# Substitutions in a minibinder against a putative URI domain endonuclease

The target is a putative endonuclease containing a URI domain.

Target sequence: MYTVYAIKSTVANRIYVGFTSDLKRRMREHNSGKTKSTKGFMPWKLIFTEEVEPRVLARIREKYWKSGIGKKKLKSLISDL

Starting binder sequence: MRESVKEKIIKIVSEILKEMSASDAREFVEFVISELEGSPLSPEEIQKIKTKLLKEIEEIEKEEASQ

Structure prediction before any mutation:
Amino acid sequence: MYTVYAIKSTVANRIYVGFTSDLKRRMREHNSGKTKSTKGFMPWKLIFTEEVEPRVLARIREKYWKSGIGKKKLKSLISDL
Amino acid sequence: MRESVKEKIIKIVSEILKEMSASDAREFVEFVISELEGSPLSPEEIQKIKTKLLKEIEEIEKEEASQ
């Protein structure tokens, strides 16, 4: 089981998209400064998840949400923006 | 009946492509094909998906060029 997810920085107007087989662990990593791409903008709030199988589809969905169109949709889900 | 992984991939990618410009769509399809080649799908399944998606991108490109 893979989770495609998006997180919003609580301190900047930034969205990060990823996928993982263990969302709880991955969120702890993002919010404990263990991930270079996200450590500078901690803490992060989870704003979107979808469970996807198989792995190739999770990668396809992740790529979509990372795109300009996908991020535009994610921003529309966030009342803070 | 149960939808095959091939059919699911084609459906999801086709829906995504409808939201994109022709150039963005082609880039996305190239990404999808690269990921399929690294997946456990059979060469036959990969070729069927590739053929379908390349045909769709050709149609999108023709439609955009006729604006």

All structures and binding changes described here are computed predictions, not measurements.

## Round 1: E19Q + V32E

Binder Glu19, on helix 1, packs against and hydrogen-bonds to target Tyr64 and forms a salt bridge with target Lys73. Binder Val32, on helix 2, rests on target Ile60.

Predicted binding is far weaker, and the starting design remains the reference. The variant cannot be placed reliably on the target. Removing the charge that pairs with Lys73 and putting a carboxylate against nonpolar Ile60 could both contribute.

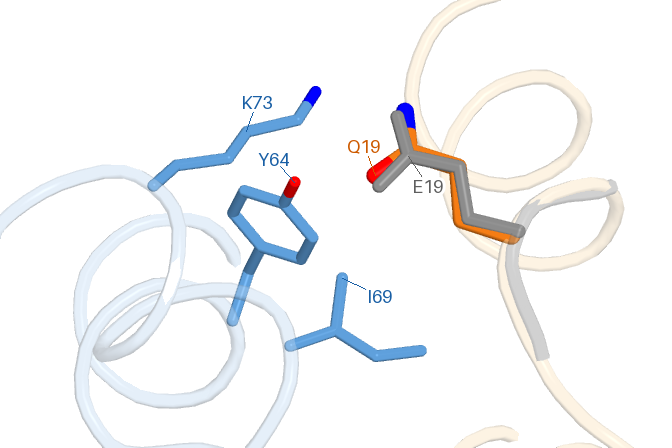
E19Q overlaid on the earlier pose, with the old side chain gray, the new one orange, and target Tyr64, Ile69 and Lys73 blue. Here and below, any dashes link polar atoms that lie close in one sampled model; only those that persist from model to model count as bonds in the text.

## Round 2: I9E + E19S

On binder helix 1, Ile9 grazes target Val56, Leu57 and Ile60, while Glu19 holds target Tyr64 and Lys73.

The calculation strongly disfavors the pair and finds no dependable binding arrangement. Serine is short and uncharged, so it cannot keep the salt bridge, and Glu9 would bring a charge to a hydrophobic patch. Either may explain the loss.

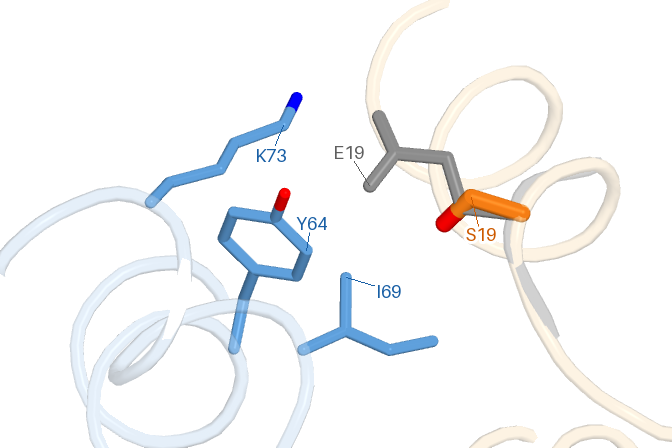
E19S overlaid on the earlier pose, with target Tyr64, Ile69 and Lys73.

## Round 3: I12T + L36V

Binder Ile12, on helix 1, lies against target Leu57. Binder Leu36, on helix 2, only brushes target Val56.

This variant is a better predicted binder and becomes the reference. Both smaller residues keep those contacts. Elsewhere, binder Ile9 settles onto target Ile60, and binder Lys8 loses its hydrogen bond to the backbone of target Glu53. Reduced bulk may let the helices seat better, but neither substitution can be credited alone.

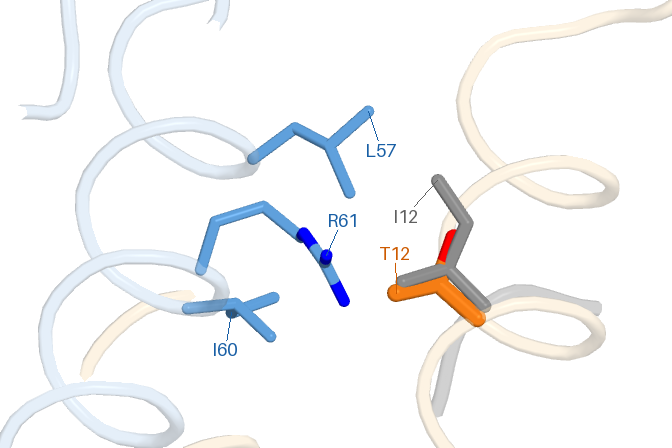
I12T beside target Leu57, Ile60 and Arg61.

## Round 4: V13M + F31E

Val13, on binder helix 1, contacts target Ile60. Phe31, on binder helix 2, lies along target Arg59 and Lys63.

Predicted binding is about the same, so the reference stays. Met13 only skims Ile60, and Glu31 hardly reaches Lys63. Binder Phe28 loses Ile60, while binder Ile9 gains target Val56. A negative charge near the target's basic residues may offset some lost packing.

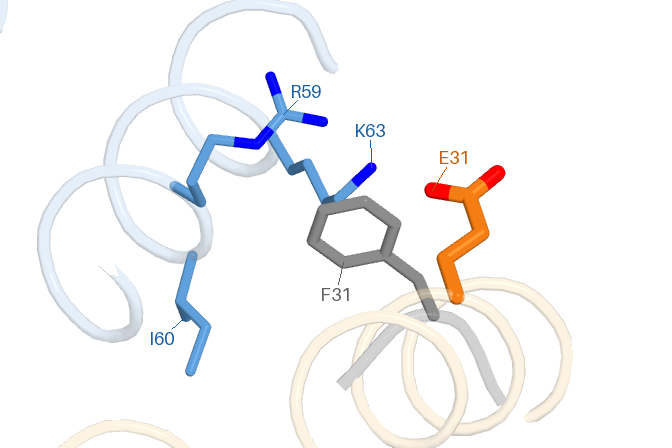
F31E with target Arg59, Ile60 and Lys63.

## Round 5: E44A

Binder Glu44 sits on helix 3 and has no consistent contact with the target.

The substitution is computed to be neutral and is not kept. Ala44 finds no partner either, which suggests that this charge matters little to the interface.

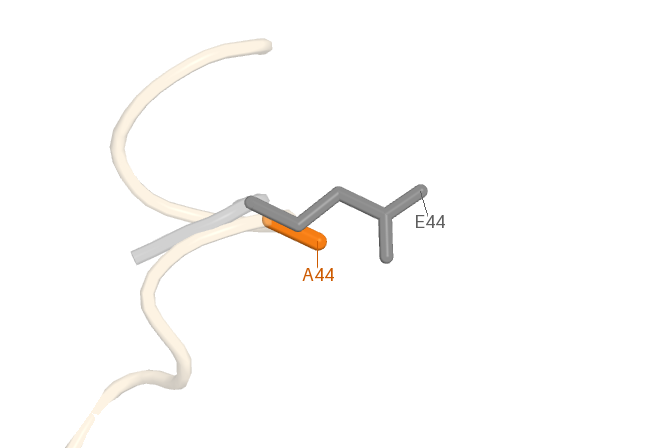
E44A, with no target residue close enough to draw.

## Round 6: I16T + F28I

Binder Ile16, on helix 1, presses on target Tyr64. Binder Phe28, on helix 2, spans target Ile60, Lys63 and Tyr64.

The result is a much poorer predicted binder. Thr16 retains Tyr64 and hydrogen-bonds to target Arg61, but Ile28 keeps only Lys63, and binder Glu19 stops packing against Tyr64. New contacts from binder Glu27 to Lys63 and binder Phe31 to Ile60 do not compensate. Thinner hydrophobic cover around Tyr64 is a likely cause, and both substitutions may share in it.

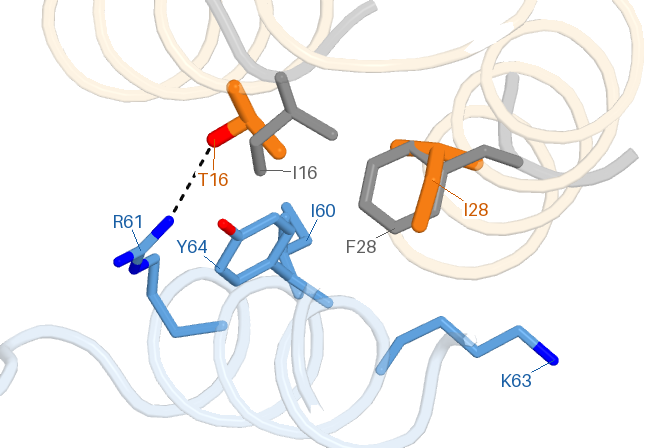
F28I + I16T among target Ile60, Arg61, Lys63 and Tyr64.

## Round 7: F31Y

The ring of binder Phe31, on helix 2, leans on target Arg59 and Lys63.

The calculation shows no real preference, and phenylalanine stays. Tyr31 packs against Lys63 alone, so the ring's contact with Arg59 appears dispensable, consistent with round 4.

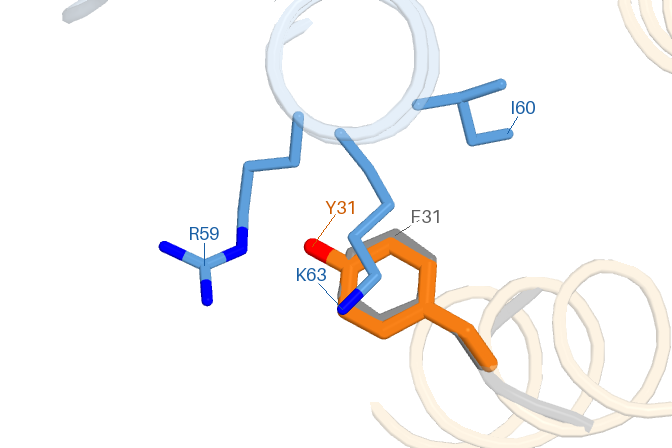
F31Y near target Arg59, Ile60 and Lys63.

## Round 8: M1Q

Met1 lies in the loop at the binder's N terminus and makes no lasting target contact.

Predicted binding is stronger, and M1Q joins I12T + L36V in the reference. Gln1 does not engage the target either, so the contacts do not explain the gain.

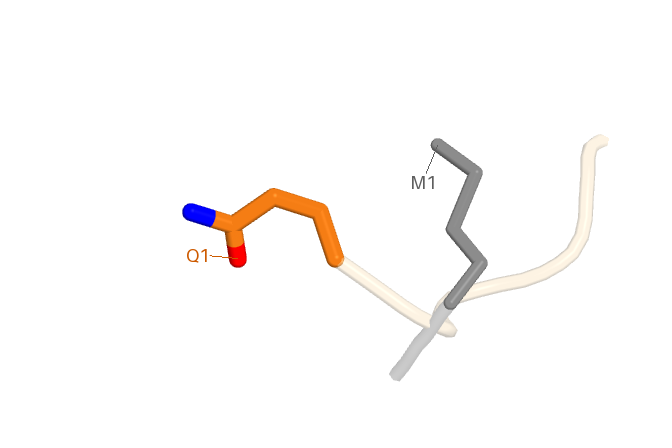
M1Q, with no target residue within drawing distance.

## Round 9: K8R

Binder Lys8, on helix 1, rests against target Leu57.

Predicted binding holds level, and the reference keeps lysine. Arg8 preserves the packing and restores the hydrogen bond to the backbone of target Glu53 that disappeared in round 3. That bond may add little because both partners can also bond to water.

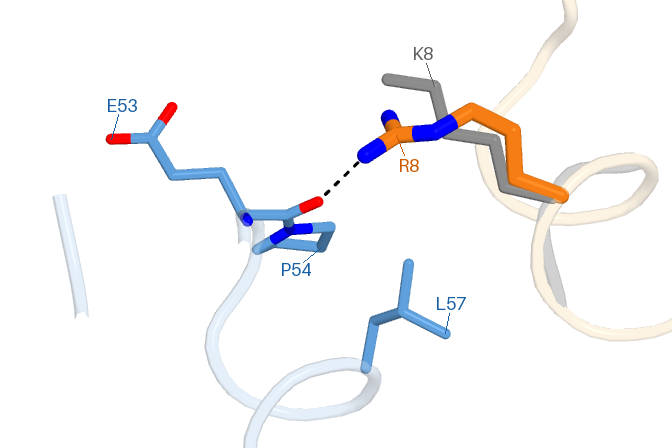
K8R with target Glu53, Pro54 and Leu57.

## Round 10: F28M + E35R

Both positions are on binder helix 2. Phe28 covers target Ile60, Lys63 and Tyr64, and Glu35 lies along target Arg59, forming a salt bridge with it.

The pair is computed to be unfavorable. Met28 loses Ile60, and Arg35 puts a positive charge close to Arg59, although binder Glu27 gains a salt bridge to Lys63. Charge repulsion and the missing ring are both plausible costs.

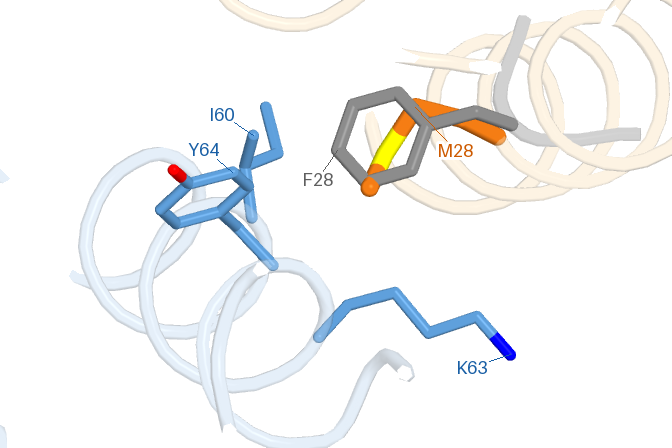
F28M against target Ile60, Lys63 and Tyr64.

## Round 11: S39T

Binder Ser39, in the loop after helix 2, touches target Val56.

The calculation neither favors nor disfavors the change, so serine remains. Thr39 makes the same contact, and its extra methyl group apparently adds little.

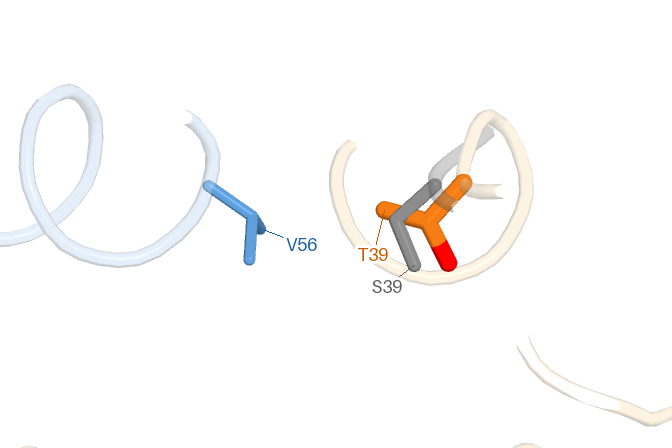
S39T next to target Val56.

## Round 12: I9V + L54E

Binder Ile9, on helix 1, sits against target Ile60. Binder Leu54, on helix 3, has no regular target partner.

This is a comparable predicted binder and is not carried forward. Val9 contacts both target Leu57 and Ile60, binder Thr12 loses Leu57, and Glu54 stays out of the interface. Packing seems simply to be redistributed, with position 9 still hydrophobic.

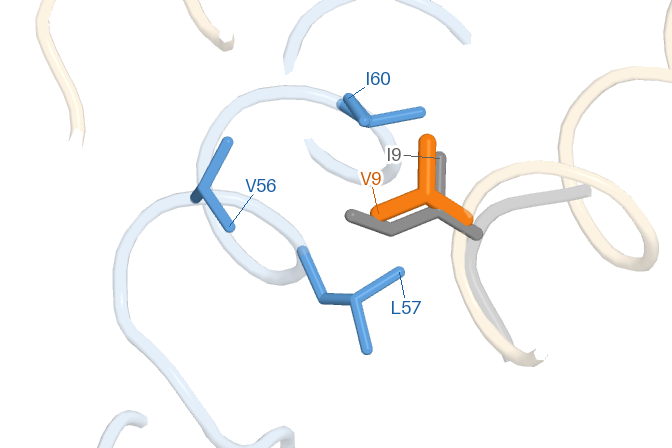
I9V facing target Val56, Leu57 and Ile60.

## Round 13: F28W + F31D

On binder helix 2, Phe28 meets target Ile60, Lys63 and Tyr64, while Phe31 meets target Arg59 and Lys63.

Predicted binding is much weaker. Yet Trp28 keeps those partners and adds a hydrogen bond to the Lys63 backbone, while Asp31 only grazes Lys63. Binder Ile9 also gains target Val56, and binder Glu35 gains Lys63. These contacts do not readily explain so large a loss. Because glutamate at position 31 is tolerated in round 4, negative charge alone is an unlikely cause. Tryptophan's bulk or aspartate's low helix propensity may be responsible.

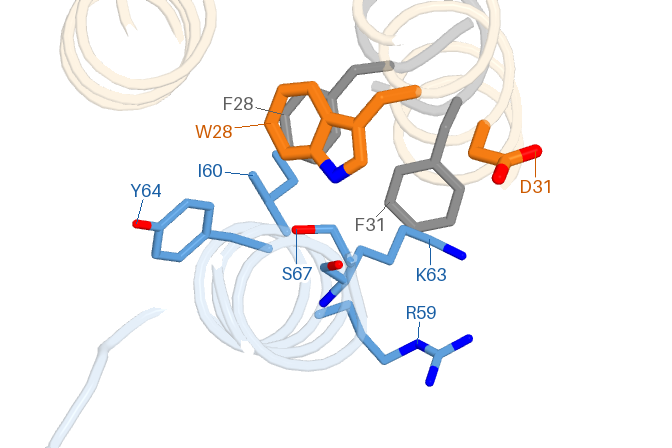
F28W + F31D with target Arg59, Ile60, Lys63, Tyr64 and Ser67.

## Round 14: S4T + S66A

Binder Ser4, in the N-terminal loop, and binder Ser66, on helix 3, both lack persistent target contacts.

The pair is computed to make little difference and is set aside. Thr4 and Ala66 also stay out of the interface, which probably accounts for the result.

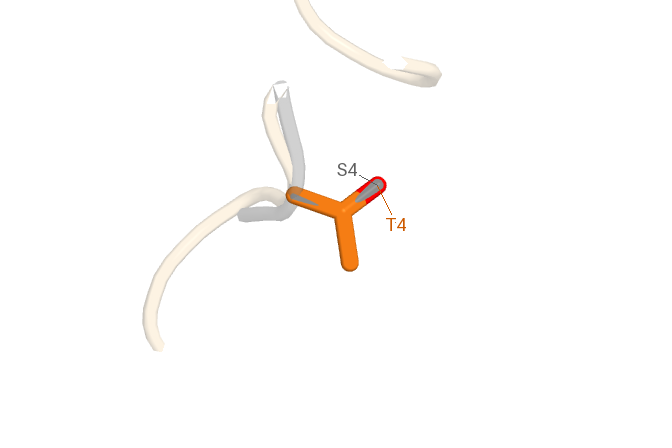
S4T, with no target residue near enough to show.

## Round 15: I16K + E19G

On binder helix 1, Ile16 and Glu19 both pack against target Tyr64. In the current reference, Glu19 also touches target Ile69, alongside its hydrogen bond to Tyr64 and salt bridge to target Lys73.

The variant is heavily disfavored by the calculation, and its placement is too uncertain to assign contacts. Glycine removes the Glu19 side chain and tends to destabilize helices, while lysine adds positive charge near an already basic surface. Any of these effects could contribute.

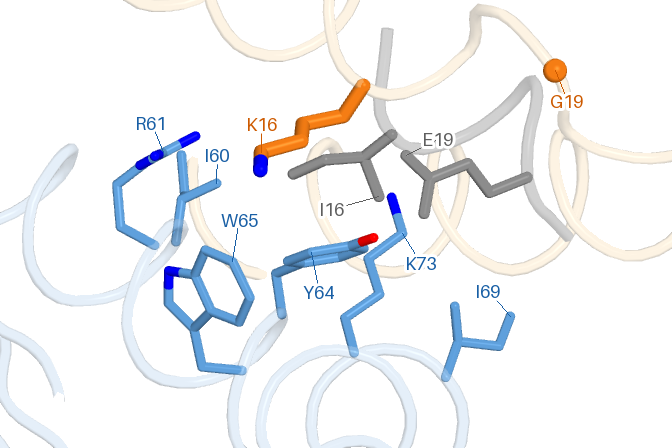
I16K + E19G with target Ile60, Arg61, Tyr64, Trp65, Ile69 and Lys73.

## Round 16: E19D + F31L

Binder Glu19 reaches from helix 1 to target Tyr64, Ile69 and Lys73. Binder Phe31, on helix 2, contacts target Arg59 and Lys63.

This is a poorer predicted binder. Asp19 loses the hydrogen bond and salt bridge and only brushes Tyr64 and Ile69, while Leu31 scarcely meets Lys63. Binder Met20 picks up Ile69, and binder Glu35 gains packing and a salt bridge with Lys63. Position 19 seems to need reach as well as charge, though F31L may share the cost.

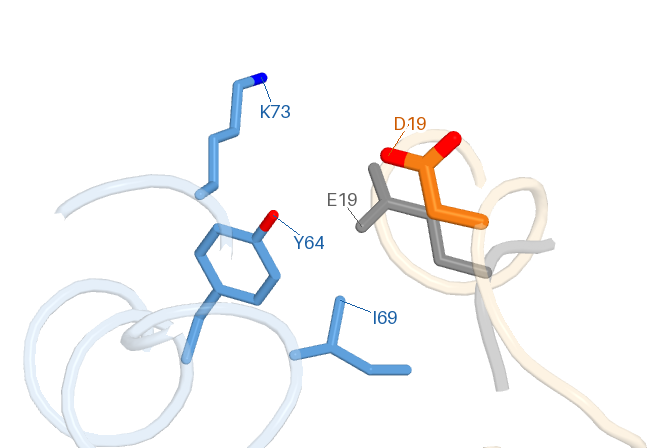
E19D beside target Tyr64, Ile69 and Lys73.

## Round 17: V36F

Binder Val36, introduced on helix 2 in round 3, makes glancing contact with target Val56.

The calculation disfavors the substitution, so valine stays. Phe36 finds no stable target contact, although binder Met20 gains target Ile69. The large ring may disturb how the helices sit, a reading that also fits the gain when leucine gives way to valine alongside I12T.

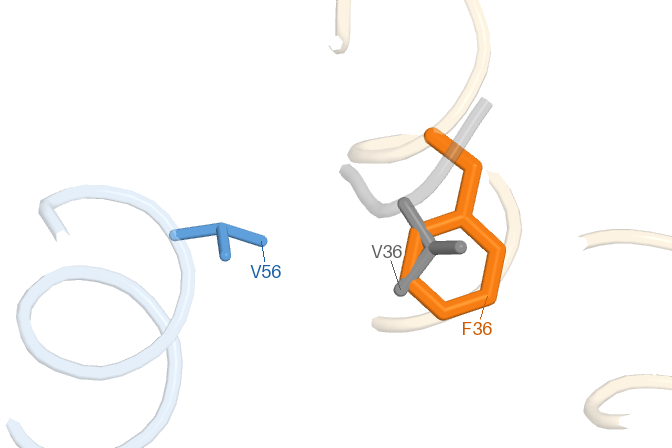
V36F with target Val56.

## Round 18: S4T + E30D

Neither binder Ser4, in the N-terminal loop, nor binder Glu30, on helix 2, contacts the target consistently.

Predicted binding is essentially unchanged, and the reference stands. Thr4 and Asp30 gain no contacts, so these conservative changes probably leave the binding face intact.

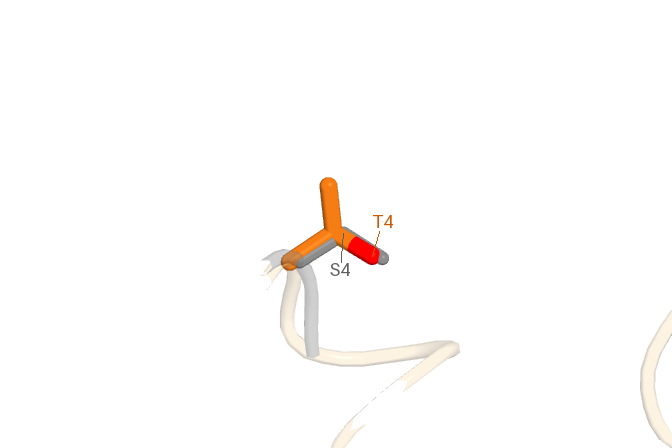
S4T, with the target too distant to draw.

## Round 19: K50R

Binder Lys50 is on helix 3, without a steady partner on the target.

The variant is an equivalent predicted binder and is not adopted. Arg50 keeps the charge and remains outside the interface, the likely reason that little changes.

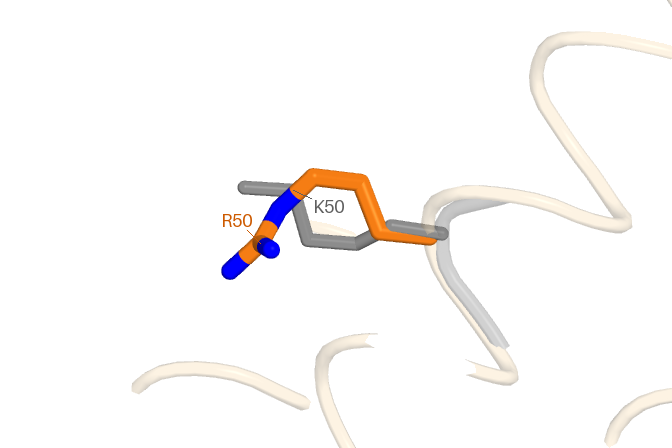
K50R, with no target residue close enough to appear.

## The final design and what the target wants

The best design carries M1Q + I12T + L36V. It is a better predicted binder than the start, and its interface is modelled with confidence.

Final binder sequence: QRESVKEKIIKTVSEILKEMSASDAREFVEFVISEVEGSPLSPEEIQKIKTKLLKEIEEIEKEEASQ

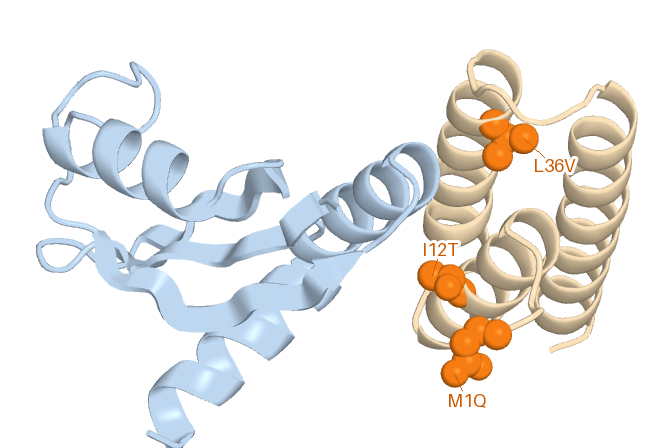
The whole final complex, with the target pale blue, the binder pale orange and side chains that differ from the start as orange spheres.

The predictions favor a largely nonpolar face on binder helices 1 and 2. Binder Ile9, Val13, Phe28 and Val32 surround target Ile60, while binder Ile16 and Phe28 cover target Tyr64. Nearby, binder Val5 meets target Pro54, binder Lys8 and Thr12 meet target Leu57, and binder Ser39 meets target Val56. Compact threonine and valine at binder positions 12 and 36 are favored as a pair, and Gln1 is favored for no evident structural reason.

Around this face, the predictions favor glutamates opposite basic residues: binder Glu19 for target Lys73, with a hydrogen bond to Tyr64, and binder Glu35 for target Arg59. Every variant that replaces binder Ile16, Glu19, Phe28, Val32 or Glu35 has weaker predicted binding, although each carries a second substitution, so individual contributions remain inferred. Binder position 31 accepts tyrosine, and the changes tried on helix 3 are computed to be neutral.

The calculations argue against placing charges on the hydrophobic patch, facing target Arg59 with a positive residue, shortening or neutralizing binder Glu19, and putting a large ring at binder position 36. An added hydrogen bond does not by itself make a better predicted binder.